# Stepwise mutation of a minibinder against ribonuclease HII

The target was a bacterial ribonuclease HII.

Target sequence: MPDFSLELGHSGLIVGVDEAGRGPWAGPVVAGAAILNAATLSESLAKGLDDSKKLKAPKREALLAVLEQSDAVLGLGIASAEEIDELNILQATLLAMERAVANLGVRPDFALIDGNRLPKNLPCPAEAIVKGDGRSLSIAAASIVAKVSRDRMMADLDRTYPGYGWSANAGYGTKAHQEGLKALGVTPQHRKSFAPIRKILSLEES

Starting binder sequence: MRRRYRLDPLYAIDLFTFQARQVRKRGTSRRTRRRARRAAERLLDEGGFSRRERRRLRRIFRRIIRRVFRRR

Predicted starting complex, target first:
């Protein structure tokens, strides 16, 4: 159950950061950043963030809309499939997190980063919070920003590259995605460094 | 590393739509609209887009600003 105890251990503007999309075979990894105001955070928003892992997509969308209508300060960062291939998924995730913080429009005083690794290029001190979306309300809000935004991007990509099921599977290696790969091949949005995609590309060369 | 890969134009559209909504939270004044336009230009400069992509995206971003700042 996330709360503000980690945020209250610091002074000033405290940003939570989380990512979505490390596992999919296609599309970007996306990071969200969120600064919440403990004095004005409604009980309903705090309750919604507590339950966020259990929510279906329409409810996650509604929660982001509430966050957007609140005085929360939100940022979004993206690393492309090409960047994932050049760097690796870990470094691309950290890059997306840096971008999310840079896009806040204000300088935070401290960052709570989901996971066990810290981005190198943050404008403030930071702490890694393992399973942070279950511990920090700010990280939980950031997880909603990341997840909803990435799902929207995958739905947009599905319209450009139909046949892989991305609007439903978000680029994960479902049966529909695998069937699409067999029928249509690899696209520029596929993560060519990921093992299932490398295997397909190897077979196509033979 | 920073400009090693180009941002996909579709990601840029989604990213700017999000950013424009955040700027909209601060109001709908002329000053606030100018902030949204400056955010658009920063994204165009940082995204590694071709000249043709920049022109297309600029038109799309201007349309997004009009939609996001439309009166209720």
């Amino acid at each position: 159950m996330p709360d503000f105890s980690l945020e209250l251990g610091h002074s000033g503007l405290i940003v939570g950061v989380d990512e979505a999309g490390r596992g999919p075979w296609a599309g970007p990894v996306v990071a969200g950043a969120a600064i919440l105001n403990a004095a004005t955070l409604s009980e309903s928003l705090a309750k919604g963030l507590d339950d966020s892992k259990k929510l279906k997509a329409p409810k996650r969308e509604a929660l982001l809309a509430v966050l957007e209508q609140s005085d929360a300060v939100l940022g979004l960062g993206i690393a492309s499939a090409e960047e994932i291939d050049e760097l690796n998924i870990l470094q691309a995730t950290l890059l997306a997190m840096e971008r999310a913080v840079a896009n806040l429009g204000v300088r935070p005083d401290f960052a709570l980063i989901d996971g066990n690794r810290l981005p190198k290029n943050l404008p403030c001190p930071a702490e890694a919070i393992v399973k942070g979306d279950g511990r920090s309300l700010s990280i939980a809000a950031a997880s909603i920003v990341a997840k909803v935004s990435r799902d929207r991007m995958m739905a947009d990509l599905d319209r450009t590259y139909p046949g892989y099921g991305w609007s439903a599977n978000a680029g994960y290696g479902t049966k529909a995605h695998q069937e699409g790969l067999k029928a249509l091949g690899v696209t520029p949005q596929h993560r060519k460094s990921f093992a299932p995609i490398r295997k397909i590309l190897s077979l196509e060369e033979s | 590393m920073r400009r090693r890969y180009r941002l996909d134009p579709l990601y840029a559209i989604d990213l700017f739509t999000f950013q424009a909504r955040q700027v909209r939270k601060r109001g709908t004044s002329r000053r606030t609209r100018r902030r949204a336009r400056r955010a658009a230009e920063r994204l165009l400069d940082e995204g590694g887009f071709s000249r043709r992509e920049r022109r297309r995206l600029r038109r799309i971003f201007r349309r997004i600003i009009r939609r996001v700042f439309r009166r209720r």

All structures and outcomes below were computed by a structure prediction model rather than measured, and real binding may differ.

## Step 1

Binding-wise, the variant with K to M at position 25 and R to H at position 26 was predicted to be impaired, so the starting design remained the parent. Binder K25, on the first helix, had hydrogen-bonded to the backbone of target L67, S70 and A72, where a helix runs into a loop. Methionine has no side-chain donor and only rested against target E68 and Q69, a likely source of the loss. Binder R26 had merely grazed the target, and H26 made no lasting contact.

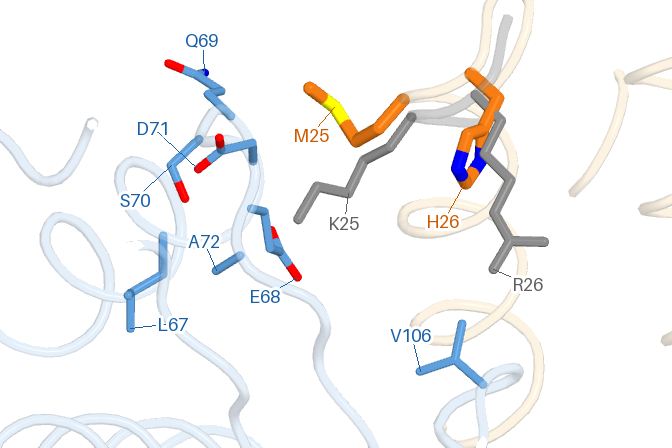
K to M at position 25 and R to H at position 26 (old side chains gray, new orange), with target L67 to A72 and V106 (blue). The close-ups each come from a single predicted structure, whose polar contacts are dashed; some don't hold up in repeat predictions, and the text doesn't count them.

## Step 2

The mutations Y to Q at position 5 and D to Y at position 14 boosted predicted affinity for the target, and both entered the parent. Binder D14 had touched target M153 while sitting near the like charge of target D156. Y14 removed that pairing, lay against target L76, S149, R152 and M153, and hydrogen-bonded to S149 and R152. This plausibly drove the gain, although binder loop residue 5 also changed partners, from target E83 and E86 to R99.

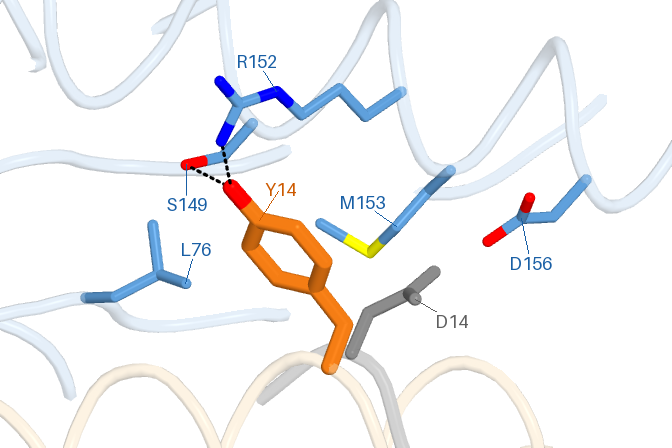
D to Y at position 14, with target L76, S149, R152, M153 and D156.

## Step 3

For the variant with Q to V at position 22 and K to F at position 25, the interface was predicted to bind far worse, and the parent was kept. Binder V22 still touched target L74, but F25 replaced the lysine's backbone hydrogen bonds with contact to target Q69 alone. Binder Q19 also lost its hydrogen bond to target N103. As in step 1, a nonpolar residue seemed a poor partner for exposed backbone.

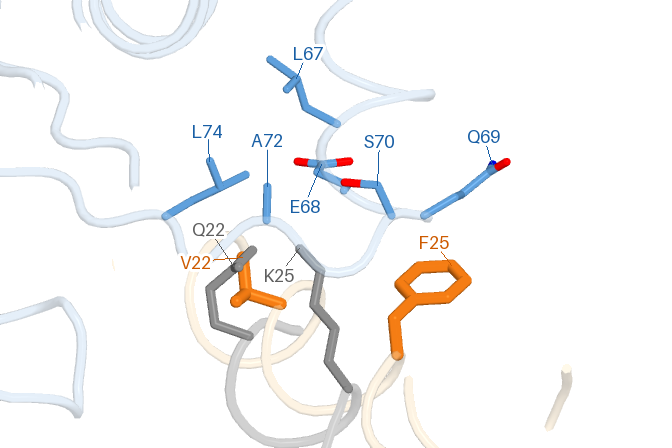
K to F at position 25 and Q to V at position 22, with target L67 to S70, A72 and L74.

## Step 4

With R to K at position 6 and K to D at position 25, predicted binding was severely impaired, and the variant was dropped. Binder R6 had made a backbone hydrogen bond to target E83 and a salt bridge with E86, whereas K6 only skimmed that area. Binder D25 had no stable contact, as might be expected of a short acid facing backbone carbonyls. A new hydrogen bond from binder R26 to the backbone of target A72 evidently did not compensate.

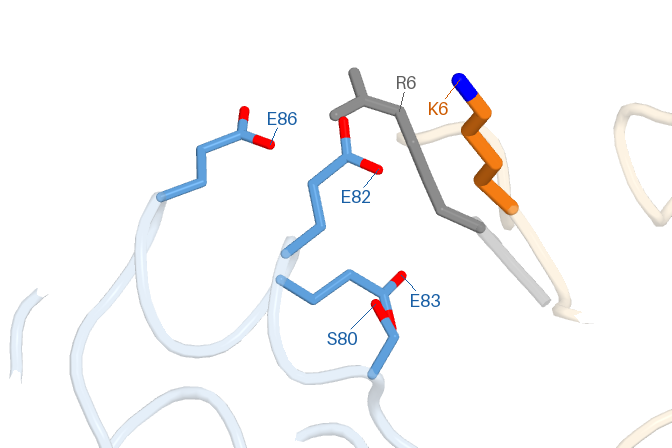
R to K at position 6, with target S80, E82, E83 and E86.

## Step 5

The mutations R to K at position 6 and Y to E at position 11 raised the expected affinity, and both were carried forward. This time binder K6 settled against the acidic target residues E82, E83 and E86, with a salt bridge to E86 and backbone hydrogen bonds to S80 and E83. Binder E11 kept the tyrosine's contacts with target P28, I78 and M153, gave up L157 and Q189, and added S80. Binder Q22 gained a hydrogen bond to target E68. The smaller residue 11 may have let the binder's loop seat more closely, but neither mutation was tested alone.

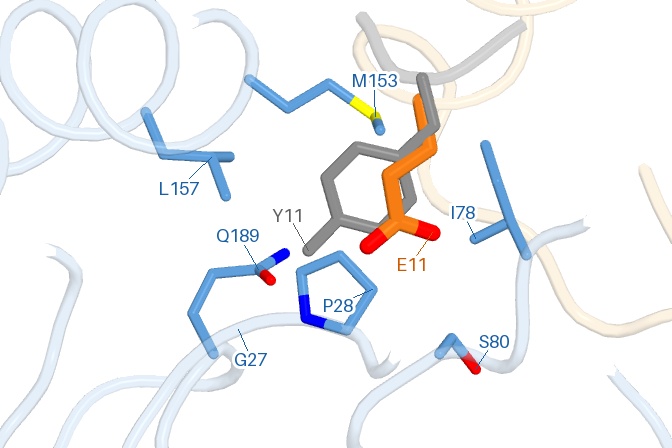
Y to E at position 11, with target P28, I78, S80, M153, L157 and Q189.

## Step 6

For the variant with V to I at position 23 and L to V at position 43, the modelled interface bound about as well, and the parent stayed. Neither binder position, on the first and second helix respectively, held a steady target contact before or after. The hydrogen bond from binder Q22 to target E68 disappeared, suggesting that it contributed little.

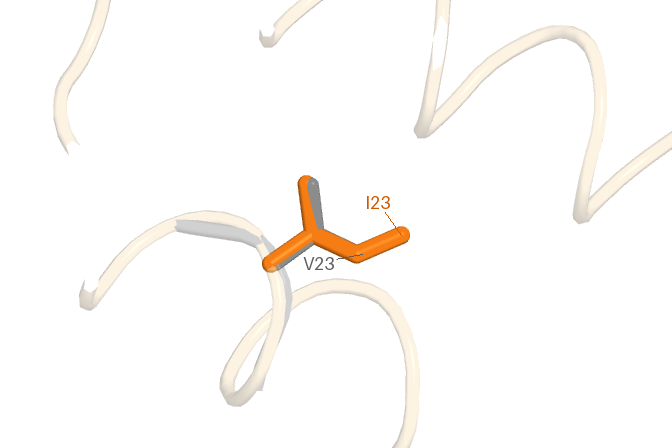
V to I at position 23, with no target residue near enough to be drawn.

## Step 7

Binding-wise, the variant with R to P at position 2 and D to N at position 8 was predicted to be essentially unchanged, and it was not adopted. Binder residue 2 made no persistent contact in either form. Binder N8 preserved the hydrogen bond to target Q189, which apparently did not require a negative charge.

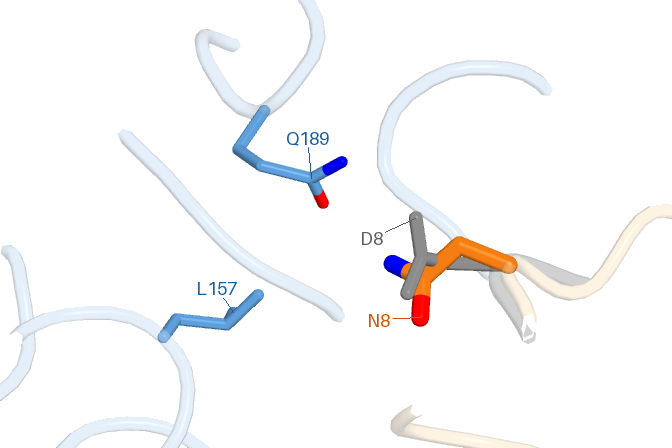
D to N at position 8, with target L157 and Q189.

## Step 8

The mutations F to E at position 18 and K to Y at position 25 severely compromised predicted affinity and were discarded. The binder could not be placed reliably, so no new contacts could be read. In the parent, binder F18 had covered target strand residues L74, G75 and L76 and helix residue V145. A charge would be costly to bury on that nonpolar patch, although the loss of binder K25 may have mattered as much.

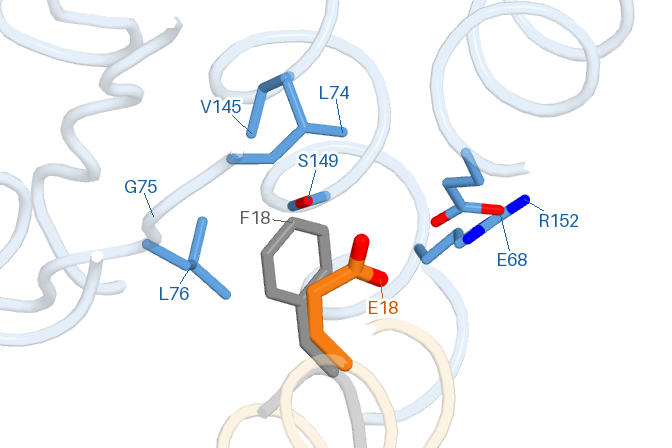
F to E at position 18, with target L74, G75, L76, V145 and nearby residues.

## Step 9

For the variant with Y to V at position 14 and F to S at position 18, the interface was computed to bind far worse, and the parent was retained. Binder V14 reached only target M153, without the hydrogen bonds to S149 and R152, and binder S18 reached only target L76. The two rings, one helical turn apart, had spanned a surface that these small side chains were probably unable to fill.

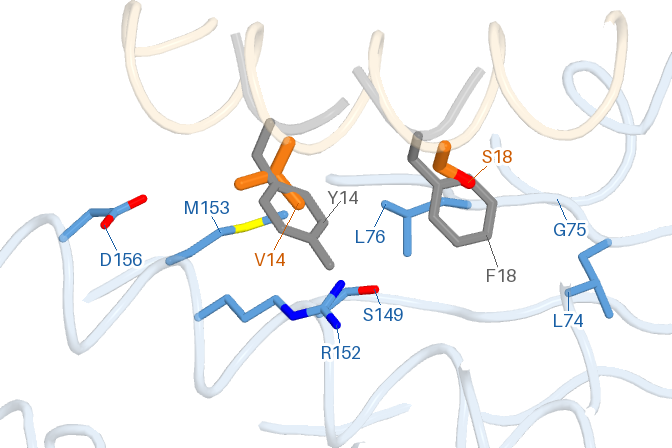
Y to V at position 14 and F to S at position 18, with target L74 to L76, S149, R152 and M153.

## Step 10

With L to Y at position 7 and Y to R at position 14, modelled binding was impaired, and neither mutation was kept. Binder Y7 touched target I78 as the leucine had. Binder R14 formed a salt bridge with target D156, but lost the tyrosine's hydrogen bonds and brought positive charge close to target R152 and R159. Since D14 had also met a like charge, this mixed-charge surface appeared to suit a neutral residue.

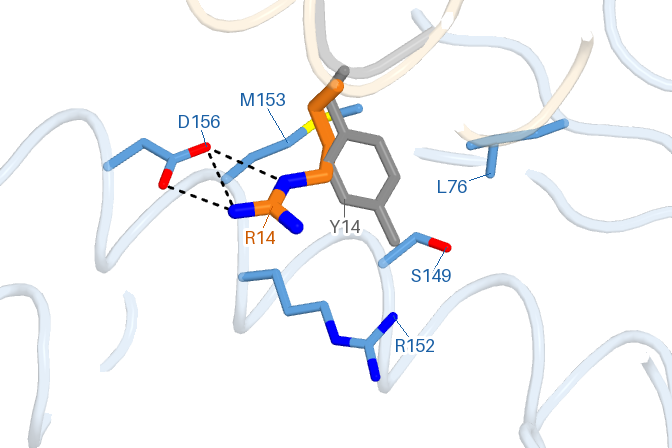
Y to R at position 14, with target L76, S149, R152, M153 and D156.

## Step 11

The mutations E to L at position 11 and F to I at position 18 compromised the expected affinity and were set aside. Binder L11 still lay against target P28 and M153, exchanging I78 and S80 for L157. Binder I18 only brushed target E68 and L76. Hydrophobicity alone therefore seemed insufficient at position 18, where the flat ring had reached further, though position 11 may have shared in the loss.

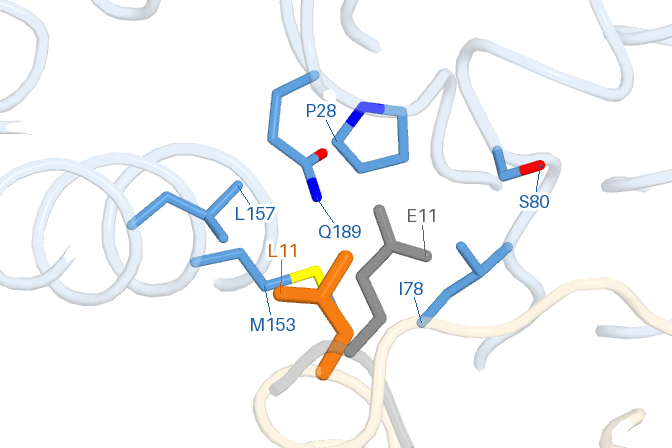
E to L at position 11, with target P28, I78, S80, M153 and L157.

## Step 12

For the variant with L to E at position 7 and K to M at position 25, the interface was predicted to bind far worse, leaving the parent in place. Binder E7 lost the leucine's nonpolar contact with target I78, and binder M25 again touched target E68 and Q69 without hydrogen bonds. The binder shifted on the target, and its Q5 and K6 lost contacts. Weakening both ends of the interface at once may explain the size of the effect.

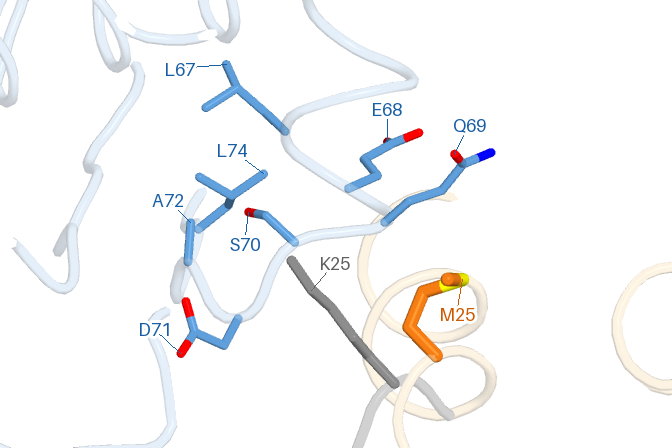
K to M at position 25, with target L67 to A72 and L74.

## Step 13

Binding-wise, the variant with L to I at position 10 and L to V at position 15 was predicted to be impaired, and it was not carried forward. Binder I10 kept its contact with target L157 and added D156, while binder V15 touched target I78 instead of L76. Both new residues are β-branched and less favorable in a helix than leucine, which may have added to the cost of the altered packing.

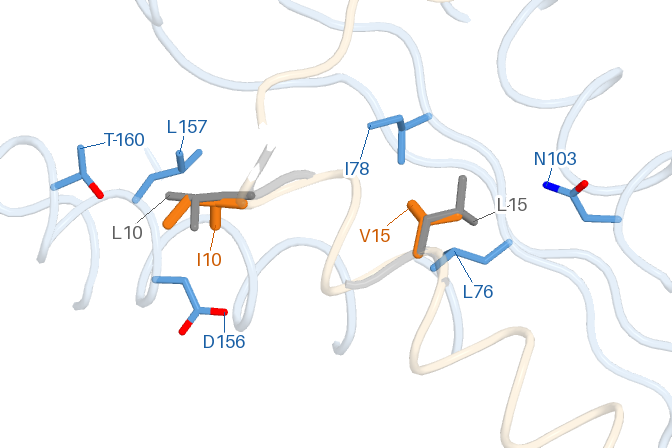
L to I at position 10 and L to V at position 15, with target L76, I78, D156 and L157.

## Step 14

The mutations L to K at position 10 and K to N at position 25 lowered computed affinity, and the parent stood. Binder K10 traded nonpolar contact with target L157 for a salt bridge to D156 and a hydrogen bond to T160. Binder N25 bonded to the backbone of target E68 and S70 but not L67 or A72, so a shorter, neutral donor seemed only a partial substitute for lysine. New bonds from binder Q19 to the backbone of target L76 and N103 did not make up the difference.

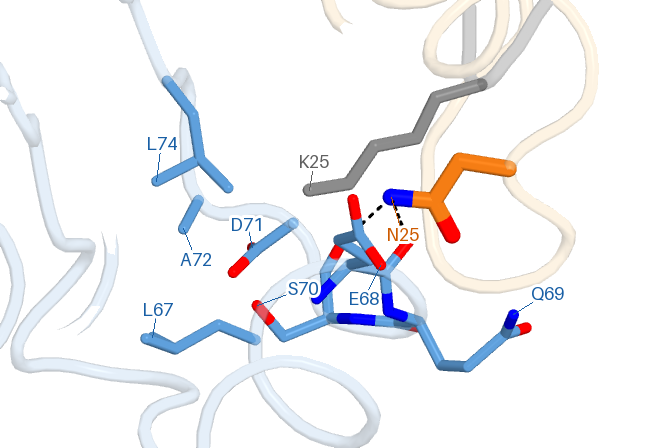
K to N at position 25, with target L67 to A72 and L74.

## Step 15

For the variant with K to N at position 6 and Y to I at position 14, the modelled interface bound far worse, and both mutations were dropped. Binder N6 engaged only target E82, losing the salt bridge to E86 and the backbone hydrogen bonds. Binder I14 touched target R152 and M153, but no longer reached L76 or S149 and had no hydroxyl for hydrogen bonding. Either loss could have dominated.

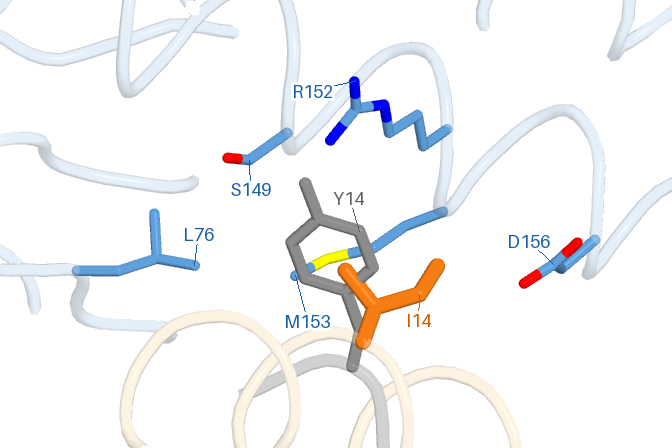
Y to I at position 14, with target L76, S149, R152, M153 and D156.

## Step 16

With K to Y at position 6 and Q to L at position 22, predicted binding was greatly impaired, and the parent was kept. Binder Y6 touched only target E83 and offered no positive charge to the acidic patch. Binder L22 kept contact with target L74 but lost the hydrogen bond to E68, and binder K25 lost its bond to target L67. Because the bond from position 22 had been dispensable in steps 6 and 7, position 6 was the likelier cause.

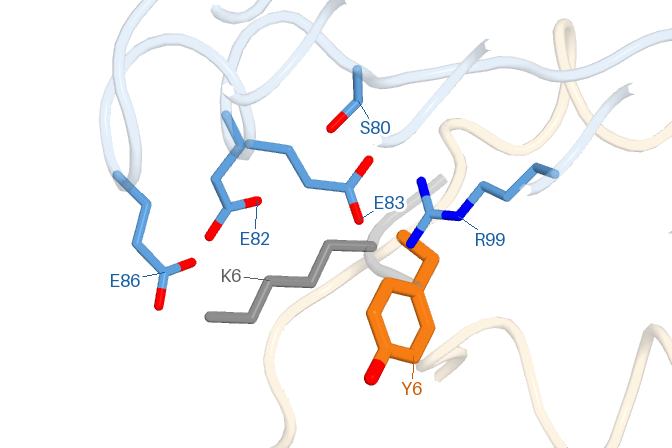
K to Y at position 6, with target S80, E82, E83, E86 and R99.

## Step 17

The mutations Y to D at position 14 and K to W at position 25 sharply reduced predicted affinity and were not adopted. Binder D14 again touched only target M153, close to the like charge of target D156. Binder W25 leaned on target E68 and Q69 without the lysine's backbone hydrogen bonds, suggesting that bulk could not replace them.

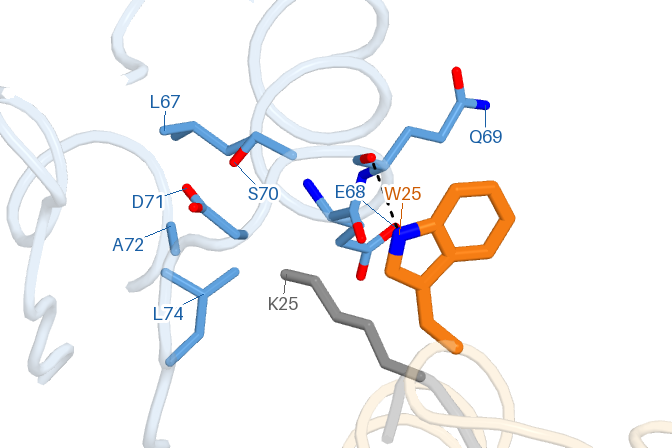
K to W at position 25, with target L67 to A72 and L74.

## Final design and target preferences

The best design was the parent established in step 5. It carried Y to Q at position 5, R to K at position 6, Y to E at position 11 and D to Y at position 14. It was predicted to bind far better than the starting design, with a confidently modelled interface.

Final binder sequence: MRRRQKLDPLEAIYLFTFQARQVRKRGTSRRTRRRARRAAERLLDEGGFSRRERRRLRRIFRRIIRRVFRRR

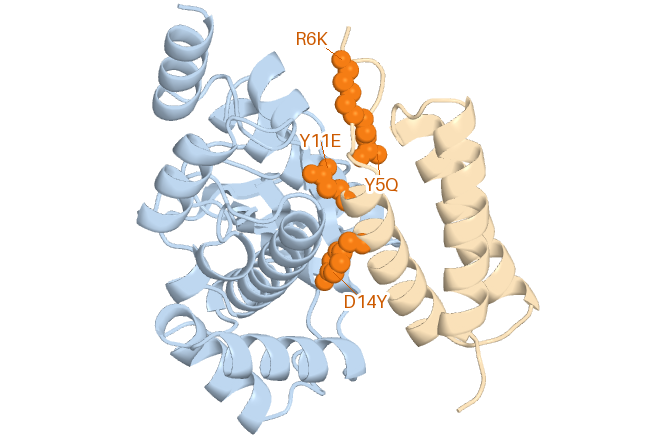
The final complex, with the target pale blue, the binder pale orange and side chains that differ from the start as orange spheres.

The predictions favored a binder helix with two aromatic residues at the center of the interface. Y14 combined packing with hydrogen bonds to target S149 and R152, and F18 covered the nonpolar patch at target L74 to L76 and V145. A lysine was favored at each end: binder K6 against the target's acidic E82, E83 and E86, and binder K25 donating hydrogen bonds to the target backbone between L67 and A72. Binder leucines 7, 10 and 15 supplied supporting contacts with target I78, L157 and L76, respectively, and glutamate was accommodated at position 11. Because mutations came in pairs, these assignments remained inferences.

The predictions disfavored variants with small, aliphatic or charged residues in place of the two rings, neutral residues at position 6, or replacements for the supporting leucines. Every variant lacking K25 also fared worse, whether the substitute was nonpolar, aromatic, acidic or a shorter amide.